# A Nanobody Against a Putative Transcriptional Regulator from Terriglobus

The target is a putative transcriptional regulator from the bacterium Terriglobus, and the chain used here may be only one domain of it.

Target sequence: MSKKKDKPEKPAATTIAEDAAAMHAISRALADPRRVEVLRMIACSESTSCMDLRTAMTMNPATLSHHMKQLETAGLIETRRDGKLVRATLRKKTWKSYLAHLKSFAA

The binder is a nanobody, numbered sequentially along the chain shown rather than by an antibody scheme.

Starting binder sequence: DVQLQESGGGLVQAGGSLRLSCAASGSILGFLVVGWWRQAPGKEREFVARILDNGRIDLADSVKGRFTISIDSAENTLALQMNRLKPEDTAVYYCFAFRGRVYWGQGTQVTVSS

Modelled complex:
Amino acid sequence: MSKKKDKPEKPAATTIAEDAAAMHAISRALADPRRVEVLRMIACSESTSCMDLRTAMTMNPATLSHHMKQLETAGLIETRRDGKLVRATLRKKTWKSYLAHLKSFAA
Amino acid sequence: DVQLQESGGGLVQAGGSLRLSCAASGSILGFLVVGWWRQAPGKEREFVARILDNGRIDLADSVKGRFTISIDSAENTLALQMNRLKPEDTAVYYCFAFRGRVYWGQGTQVTVSS
Repeated sequence: MSKKKDKPEKPAATTIAEDAAAMHAISRALADPRRVEVLRMIACSESTSCMDLRTAMTMNPATLSHHMKQLETAGLIETRRDGKLVRATLRKKTWKSYLAHLKSFAA
Repeated sequence: DVQLQESGGGLVQAGGSLRLSCAASGSILGFLVVGWWRQAPGKEREFVARILDNGRIDLADSVKGRFTISIDSAENTLALQMNRLKPEDTAVYYCFAFRGRVYWGQGTQVTVSS
């Protein structure tokens, strides 16, 4: 099983399949232009509160929450409770890995 | 630190027009979103209009066809042209700008008499 590596130690064949599935999930998350807009707003600083996102976006809270959950499930963002506020942050390692993956298509 | 200052509010009769301006201490074109919210007495703030950095404009349904939002890059101001005003448009109008966080102006009162 296994091989490697940059997340938890695993057999190489399994790690390759998990990487491919993870990259596909990110591509699916980015296929919605409204969700891309949410991601772009989050990515422009170290962290952004859900309140500020609701102010900047014209979508209702439930729709925003749905898009944020899809981004979080894909590993593109993380959320943290900071007092009564929820803050979102881009997972830069995930983003860089995805960009490197896409870059490998063109030589 | 970003400072926003609204001007152009006042008293106007129903059917009239008013033009609000918002001056920014930094370049208005440096934000991902700029726009307007309003708050009527006893109510929560509600969205009015926004411009995204790609030029997309969104307006609240209640103001479509009556309000126009624009940026004057030469004057470094955001404007809200309000036509065919109704008493229901009476509110404090707030300019906002977003880049990682929201910055708000202090607000300008618009009062529409019947």

The site is a mostly helical patch. One stretch of the target runs from R34 through E37, R40 and M41 to C44, and a second, from T48 through D52 and T55 to T58, lies alongside. It mixes greasy surface (M41, A56, M57) with charges of both signs (R34 and R40 positive, E37 and D52 negative). In the starting design, all three CDR loops and a few framework residues touched it.

Structures and binding changes alike were computed, the latter by a model that scores predicted interfaces; nothing here was measured. Each design below was built on the incumbent, the best design up to that point.

## 1. F98M

With F98M made in this binder, predicted binding to the target went down, and by a large margin. Residue 98 sits in CDR3. In the incumbent, the binder's F98 lay against M41, C44, T48, D52 and A56 of the target, bridging both stretches of the site. M98 kept M41, D52 and A56 but lost C44 and T48. A likely reason is that methionine, though greasy, lacks the broad aromatic face of phenylalanine. The starting design remained the incumbent.

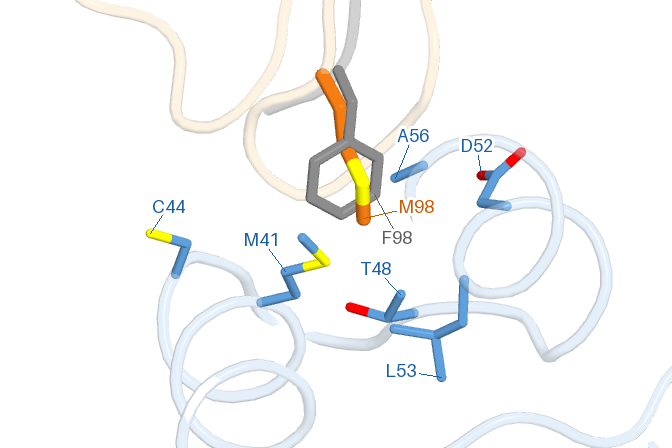
Close-up of F98M, with the old side chain in gray, the new one in orange, and target residues M41, C44, T48, D52, L53 and A56 in blue. Each close-up shows one of several predicted models, with close polar atoms joined by dashes; the text goes by what most predictions agree on, which may be fewer bonds.

## 2. L32F + F98H

Computed for L32F + F98H: much weaker binding to the target. L32, in CDR1, had packed against the target's R40, M41 and C44, next to the ground covered by F98. The model could not place either new side chain with confidence, so there were no new contacts to read. Histidine is smaller and more polar than phenylalanine, which may suit the greasy part of this surface poorly, but the pair alone cannot say which substitution did the harm. The incumbent was unchanged.

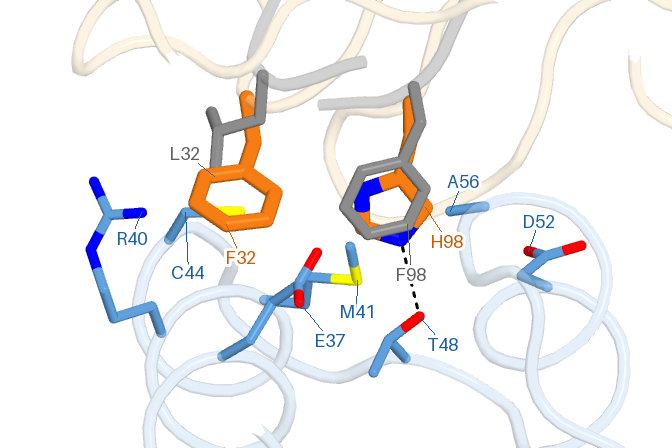
Close-up of L32F and F98H, with target residues E37, R40, M41, C44, T48, D52 and A56.

## 3. L52I + G55E

As a result of L52I + G55E, predicted affinity toward the target was lost, though less drastically than in the designs above. Both positions are in CDR2. L52 had packed on the target's E37, whereas I52 made only faint contact with E37 and M41. Neither G55 nor E55 touched the target steadily. Nearby, the binder's R50 gave up its salt bridge with E37 and instead hydrogen-bonded to T58 and to the backbone of M57. One possible factor is the extra negative charge of E55 in a loop that works close to the acidic E37, but the two substitutions were not separated. The incumbent stood.

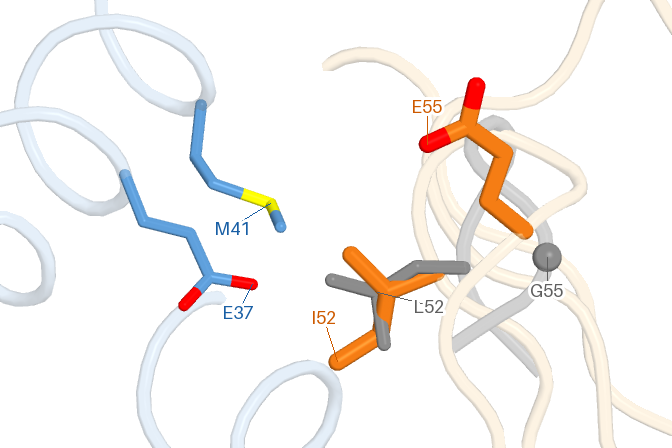
Close-up of L52I and G55E, with target residues E37 and M41.

## 4. G100D + V102H

The model had G100D + V102H weakening the interface with the target severely. Both residues belong to CDR3. In the incumbent, G100 gave a backbone hydrogen bond to the target's T48, while V102 gave one to D52 and packed on D52 and T55. Neither D100 nor H102 could be placed confidently. Glycine has no side chain, so any replacement needs room that may not exist so close to the target; how much H102 added is unknown. The incumbent was kept.

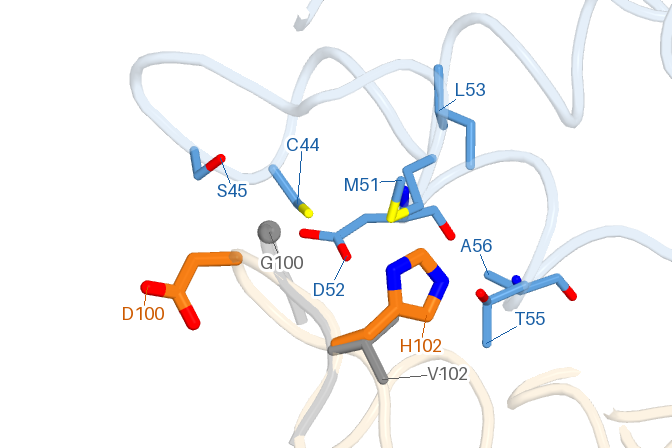
Close-up of G100D and V102H, laid onto the earlier design's pose, with target residues C44, S45, M51, D52, L53, T55 and A56.

## 5. F98H

Here is what F98H did to this binder on its own: it lowered predicted affinity by a large margin. The contacts at stake were again those of F98 with the target's M41, C44, T48, D52 and A56, and again H98 had no trustworthy placement. The earlier pairing with L32F is now easier to read, because histidine at 98 was damaging without any help. The probable cause is the same: a smaller, more polar ring in place of a large greasy one. The starting design was still the incumbent.

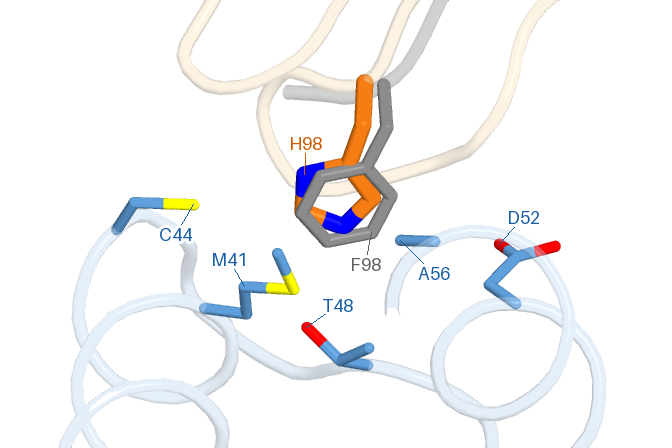
Close-up of F98H, with target residues M41, C44, T48, D52 and A56.

## 6. L32Y + F98W

The variant L32Y + F98W behaved, in the prediction, as a badly compromised binder. It put larger aromatic side chains at two neighboring contact points: L32, which had packed on the target's R40, M41 and C44, and F98, which had spanned M41 to A56. Neither Y32 nor W98 settled into a reliable pose. Tryptophan is bulkier than phenylalanine and may simply have been too large for the space, but with both positions altered that remains a guess. The incumbent did not change.

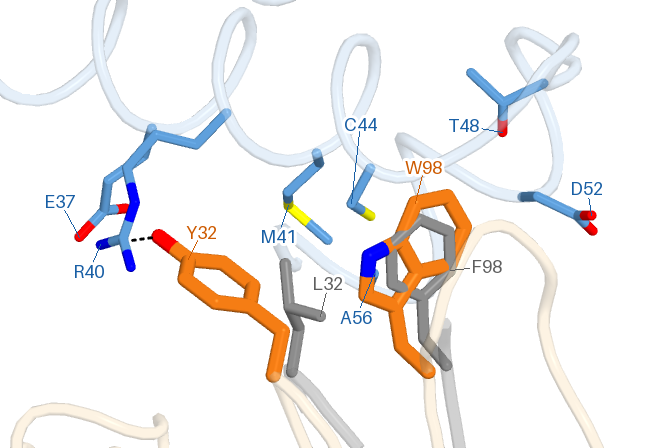
Close-up of L32Y and F98W, with target residues E37, R40, M41, C44, T48, D52 and A56.

## 7. R56N + F98L

With R56N + F98L in place, predicted binding to the target went down sharply. R56, in CDR2, had formed a salt bridge with the target's E37. Asparagine carries no charge and cannot replace that bridge, while leucine at 98 is greasy but not aromatic. The model gave no dependable position for either. Both changes removed something the incumbent was using, and the result does not divide the loss between them. The incumbent was retained.

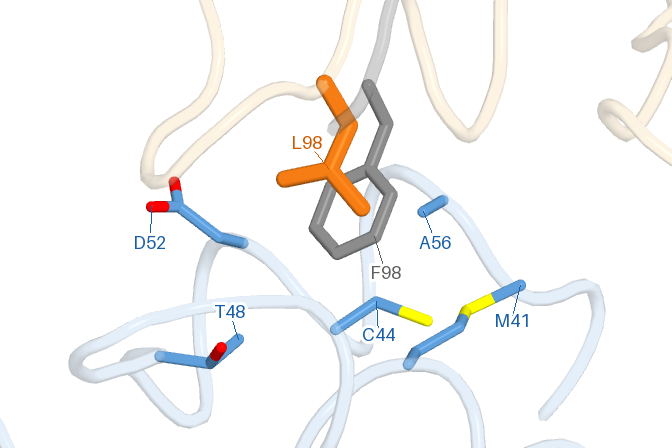
Close-up of F98L, from the design that also carried R56N, with target residues M41, C44, T48, D52 and A56.

## 8. L32R

Computed for L32R: essentially unaltered binding to the target. R32 still packed on the target's M41 and C44, but its positive charge now sat close to that of R40. Around it, the binder's R50 gained a hydrogen bond to the backbone of M57, and L52 lost its packing on E37. The packing that R32 kept may have offset the repulsion from R40. With no predicted gain, L32 stayed in the incumbent.

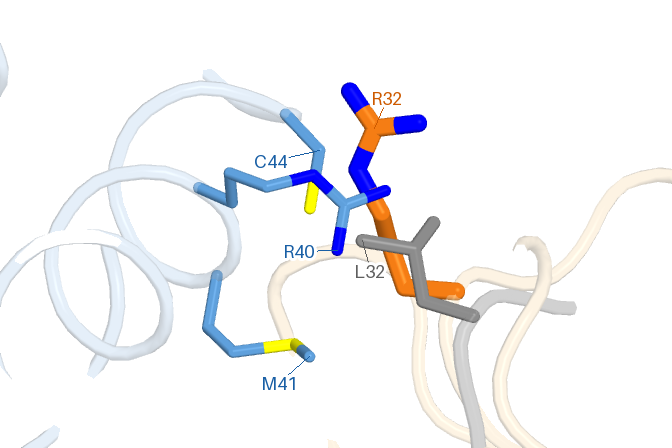
Close-up of L32R, with target residues R40, M41 and C44.

## 9. R99S

As a result of R99S, predicted affinity was neither gained nor lost to any real degree. R99 lies in CDR3 beside the all-important neighborhood of F98, yet it made only marginal contact with the target's C44, and S99 did the same. The arginine probably contributed little here, so trimming it to a small polar side chain cost little. The incumbent kept R99.

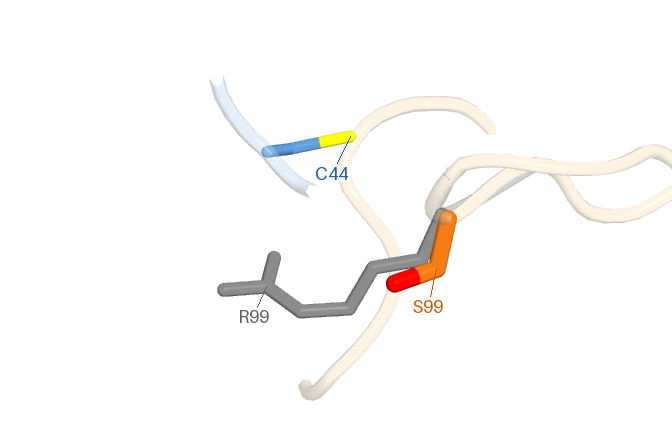
Close-up of R99S, with target residue C44.

## 10. F98W + V102H

The model had F98W + V102H greatly weakening the interface with the target. This design disturbed two CDR3 anchors: F98 on M41, C44, T48, D52 and A56, and V102 on D52 and T55, including V102's backbone hydrogen bond to D52. No confident placement emerged for W98 or H102. The extra bulk of tryptophan may again have been a problem, but each substitution had so far been seen only in company. The incumbent was not replaced.

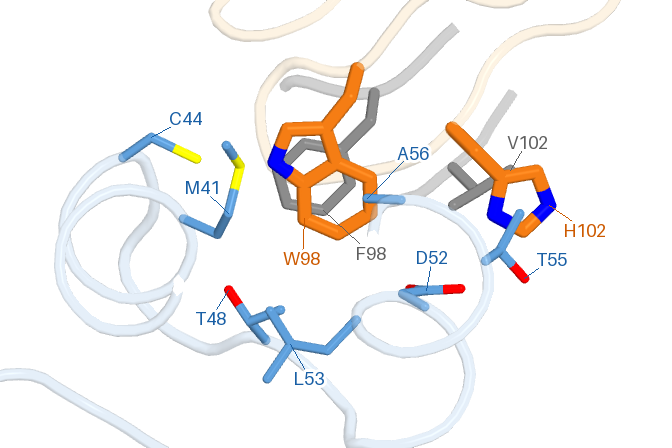
Close-up of F98W and V102H, with target residues M41, C44, T48, D52, L53, T55 and A56.

## 11. L32E + F98W

Here is what L32E + F98W did to this binder: it lowered predicted affinity by a wide margin. On charge alone, E32 might have been expected to attract the target's R40, which L32 had only packed against. The model placed neither E32 nor W98 reliably, so no such attraction can be claimed. W98 was common to three failed designs, which makes its size a reasonable suspect, though it was never tested alone. The incumbent carried on.

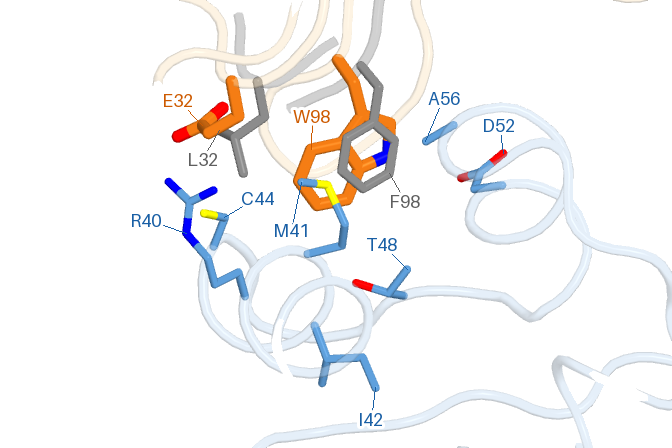
Close-up of L32E and F98W, with target residues R40, M41, I42, C44, T48, D52 and A56.

## 12. L52H + F98M

The variant L52H + F98M behaved as a severely compromised binder in the prediction. Here M98 packed only on the target's D52 and A56, losing M41, C44 and T48. H52 had just a weak contact with E37, where L52 had packed properly, and G100 lost its backbone hydrogen bond to T48. Since F98M alone had already brought a large predicted loss, the missing aromatic ring is enough to account for the direction of the result; what L52H added cannot be told. The incumbent remained the starting design.

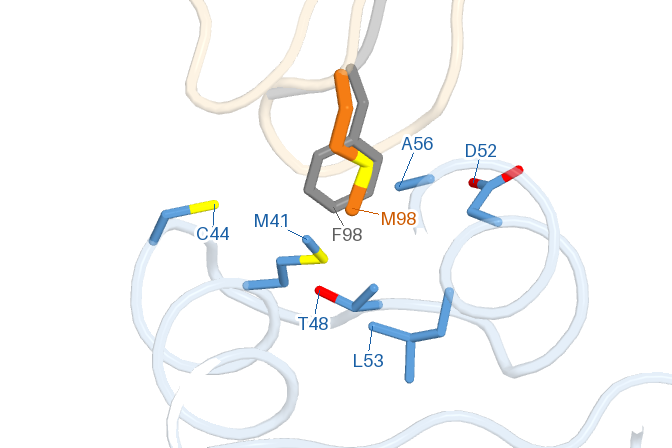
Close-up of F98M, from the design that also carried L52H, with target residues M41, C44, T48, D52, L53 and A56.

## 13. F98Y

With F98Y made in this binder, predicted binding to the target went up clearly. Y98 still packed on the target's M41, C44, D52 and A56. It also gained hydrogen bonds, one to the backbone of M41 and one to T48, where F98 had offered only packing. The binder's F96 picked up contact with A56 as well. The likely reason is that tyrosine keeps the aromatic ring and adds a hydroxyl that can bond with polar groups at the edge of the greasy patch. This design became the new incumbent, so Y98 was carried forward.

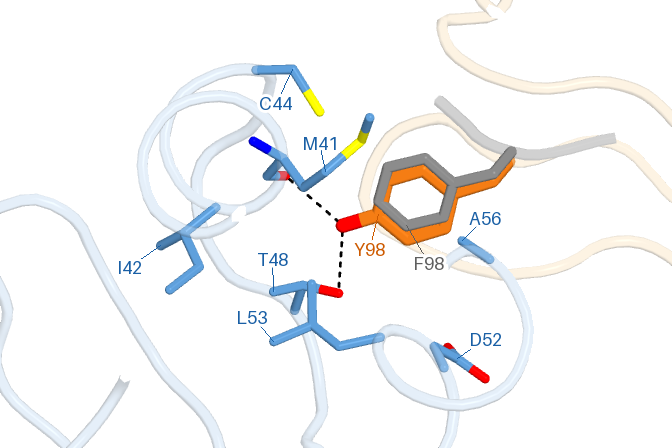
Close-up of F98Y, with target residues M41, I42, C44, T48, D52, L53 and A56.

## 14. L52M + Y98N

Computed for L52M + Y98N: far weaker binding to the target. In the new incumbent, L52 packed on the target's M41, and Y98 supplied both packing and hydrogen bonds. Neither M52 nor N98 had a believable pose. Asparagine can form hydrogen bonds but has no ring to cover M41 and A56, which probably mattered, although the share owed to L52M is open. The incumbent with Y98 was kept.

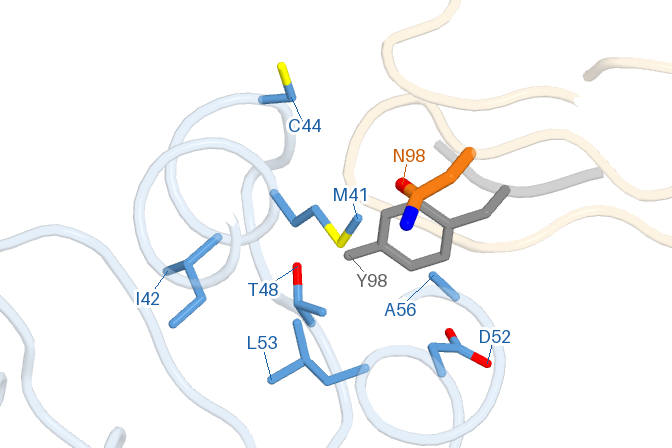
Close-up of Y98N, from the design that also carried L52M, with target residues M41, I42, C44, T48, D52, L53 and A56.

## 15. L29S + R50S

As a result of L29S + R50S, predicted affinity toward the target was plainly gained. The contacts do not explain why. L29, in CDR1, had no steady contact with the target, and neither did S29. R50, in CDR2, had a salt bridge with E37, a hydrogen bond to the backbone of A56 and packing on M57; S50 kept no more than a light touch on T58. Arginine pays a price for giving up water when it is buried, and perhaps that price exceeded what its contacts returned, but this is conjecture, and the two substitutions were never separated. Both S29 and S50 entered the incumbent.

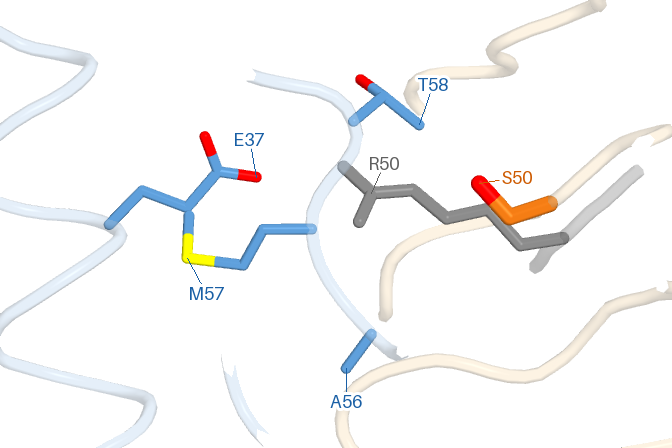
Close-up of R50S, from the design that also carried L29S, with target residues E37, A56, M57 and T58.

## 16. D53Y + D58L

The model had D53Y + D58L strengthening the interface with the target, again by a clear step. Both positions are in CDR2. The binder's D53 had held a salt bridge with R40; Y53 gave that up and packed across E37, R40 and M41. The binder's D58 had packed on the target's T58, while L58 only grazed M57. Elsewhere, N54 gained a hydrogen bond to E37 and R56 packed on R34, while W37 lost a hydrogen bond to the backbone of T55. The broader reach of the aromatic Y53 is the most visible gain, though D58L may have had a part. Both substitutions joined the incumbent.

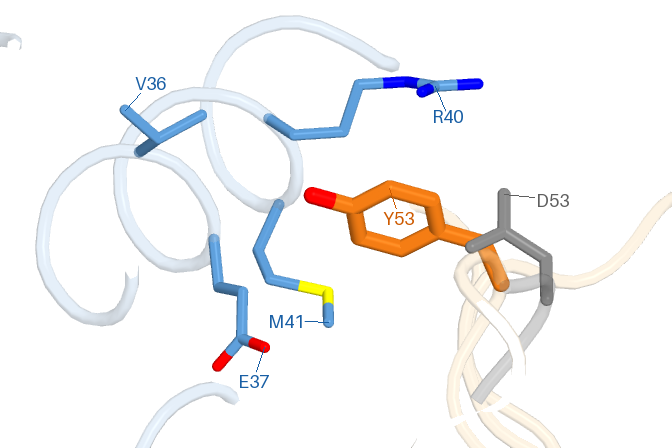
Close-up of D53Y, from the design that also carried D58L, with target residues V36, E37, R40 and M41.

## 17. G100L + V102F

Here is what G100L + V102F did to this binder: it lowered predicted affinity drastically. In the incumbent, G100 still made its backbone hydrogen bond to T48, and V102 packed on D52 and T55. Neither L100 nor F102 could be placed with confidence. Both are greasy but much larger than the residues they replaced, so crowding is the likeliest explanation, with the blame unassigned between them. The incumbent was left as it was.

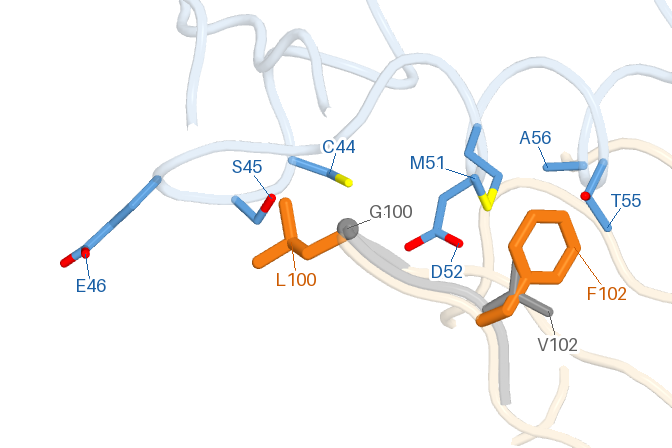
Close-up of G100L and V102F, laid onto the earlier design's pose, with target residues C44, S45, E46, M51, D52, T55 and A56.

## The best design

The best design overall was the one carrying L29S, R50S, D53Y, D58L and F98Y. It was predicted to bind far better than the starting design, with a confidently modelled interface.

Final binder sequence: DVQLQESGGGLVQAGGSLRLSCAASGSISGFLVVGWWRQAPGKEREFVASILYNGRILLADSVKGRFTISIDSAENTLALQMNRLKPEDTAVYYCFAYRGRVYWGQGTQVTVSS

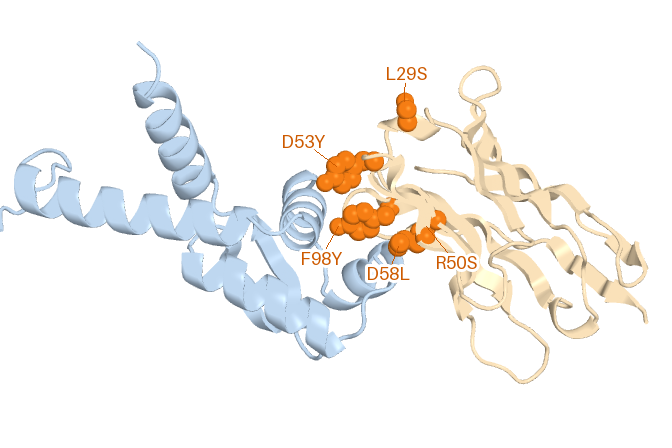
The whole final complex, with the target in pale blue, the binder in pale orange, and the side chains that differ from the start as orange spheres.

## What this target wants from a binder

The predictions favor a tyrosine at binder position 98 above all: an aromatic ring to cover M41, D52 and A56, and a hydroxyl to bond with T48 and the backbone of M41. Methionine and histidine each failed there alone. Tryptophan, leucine and asparagine failed too, but only alongside other changes.

Next to it, the predictions favor keeping G100 and V102 small. Every design that altered either one was far worse, although always with a second substitution present. In CDR2, a broad aromatic at 53 looks well suited to E37, R40 and M41, with the caveat that D53Y arrived together with D58L. N54 and R56 complement the acidic E37 in the final model, and R56 is best left alone, since its one replacement came in a failed pair.

R50 appears dispensable despite its many contacts, a reminder that a longer list of contacts need not mean stronger predicted binding. L52 is worth keeping, as no design that changed it did well, but none tested it alone. Positions 32 and 99 look forgiving: L32R and R99S each left the prediction about where it was.

What to avoid, then, is losing the ring at 98, adding bulk or charge at 100, and replacing V102.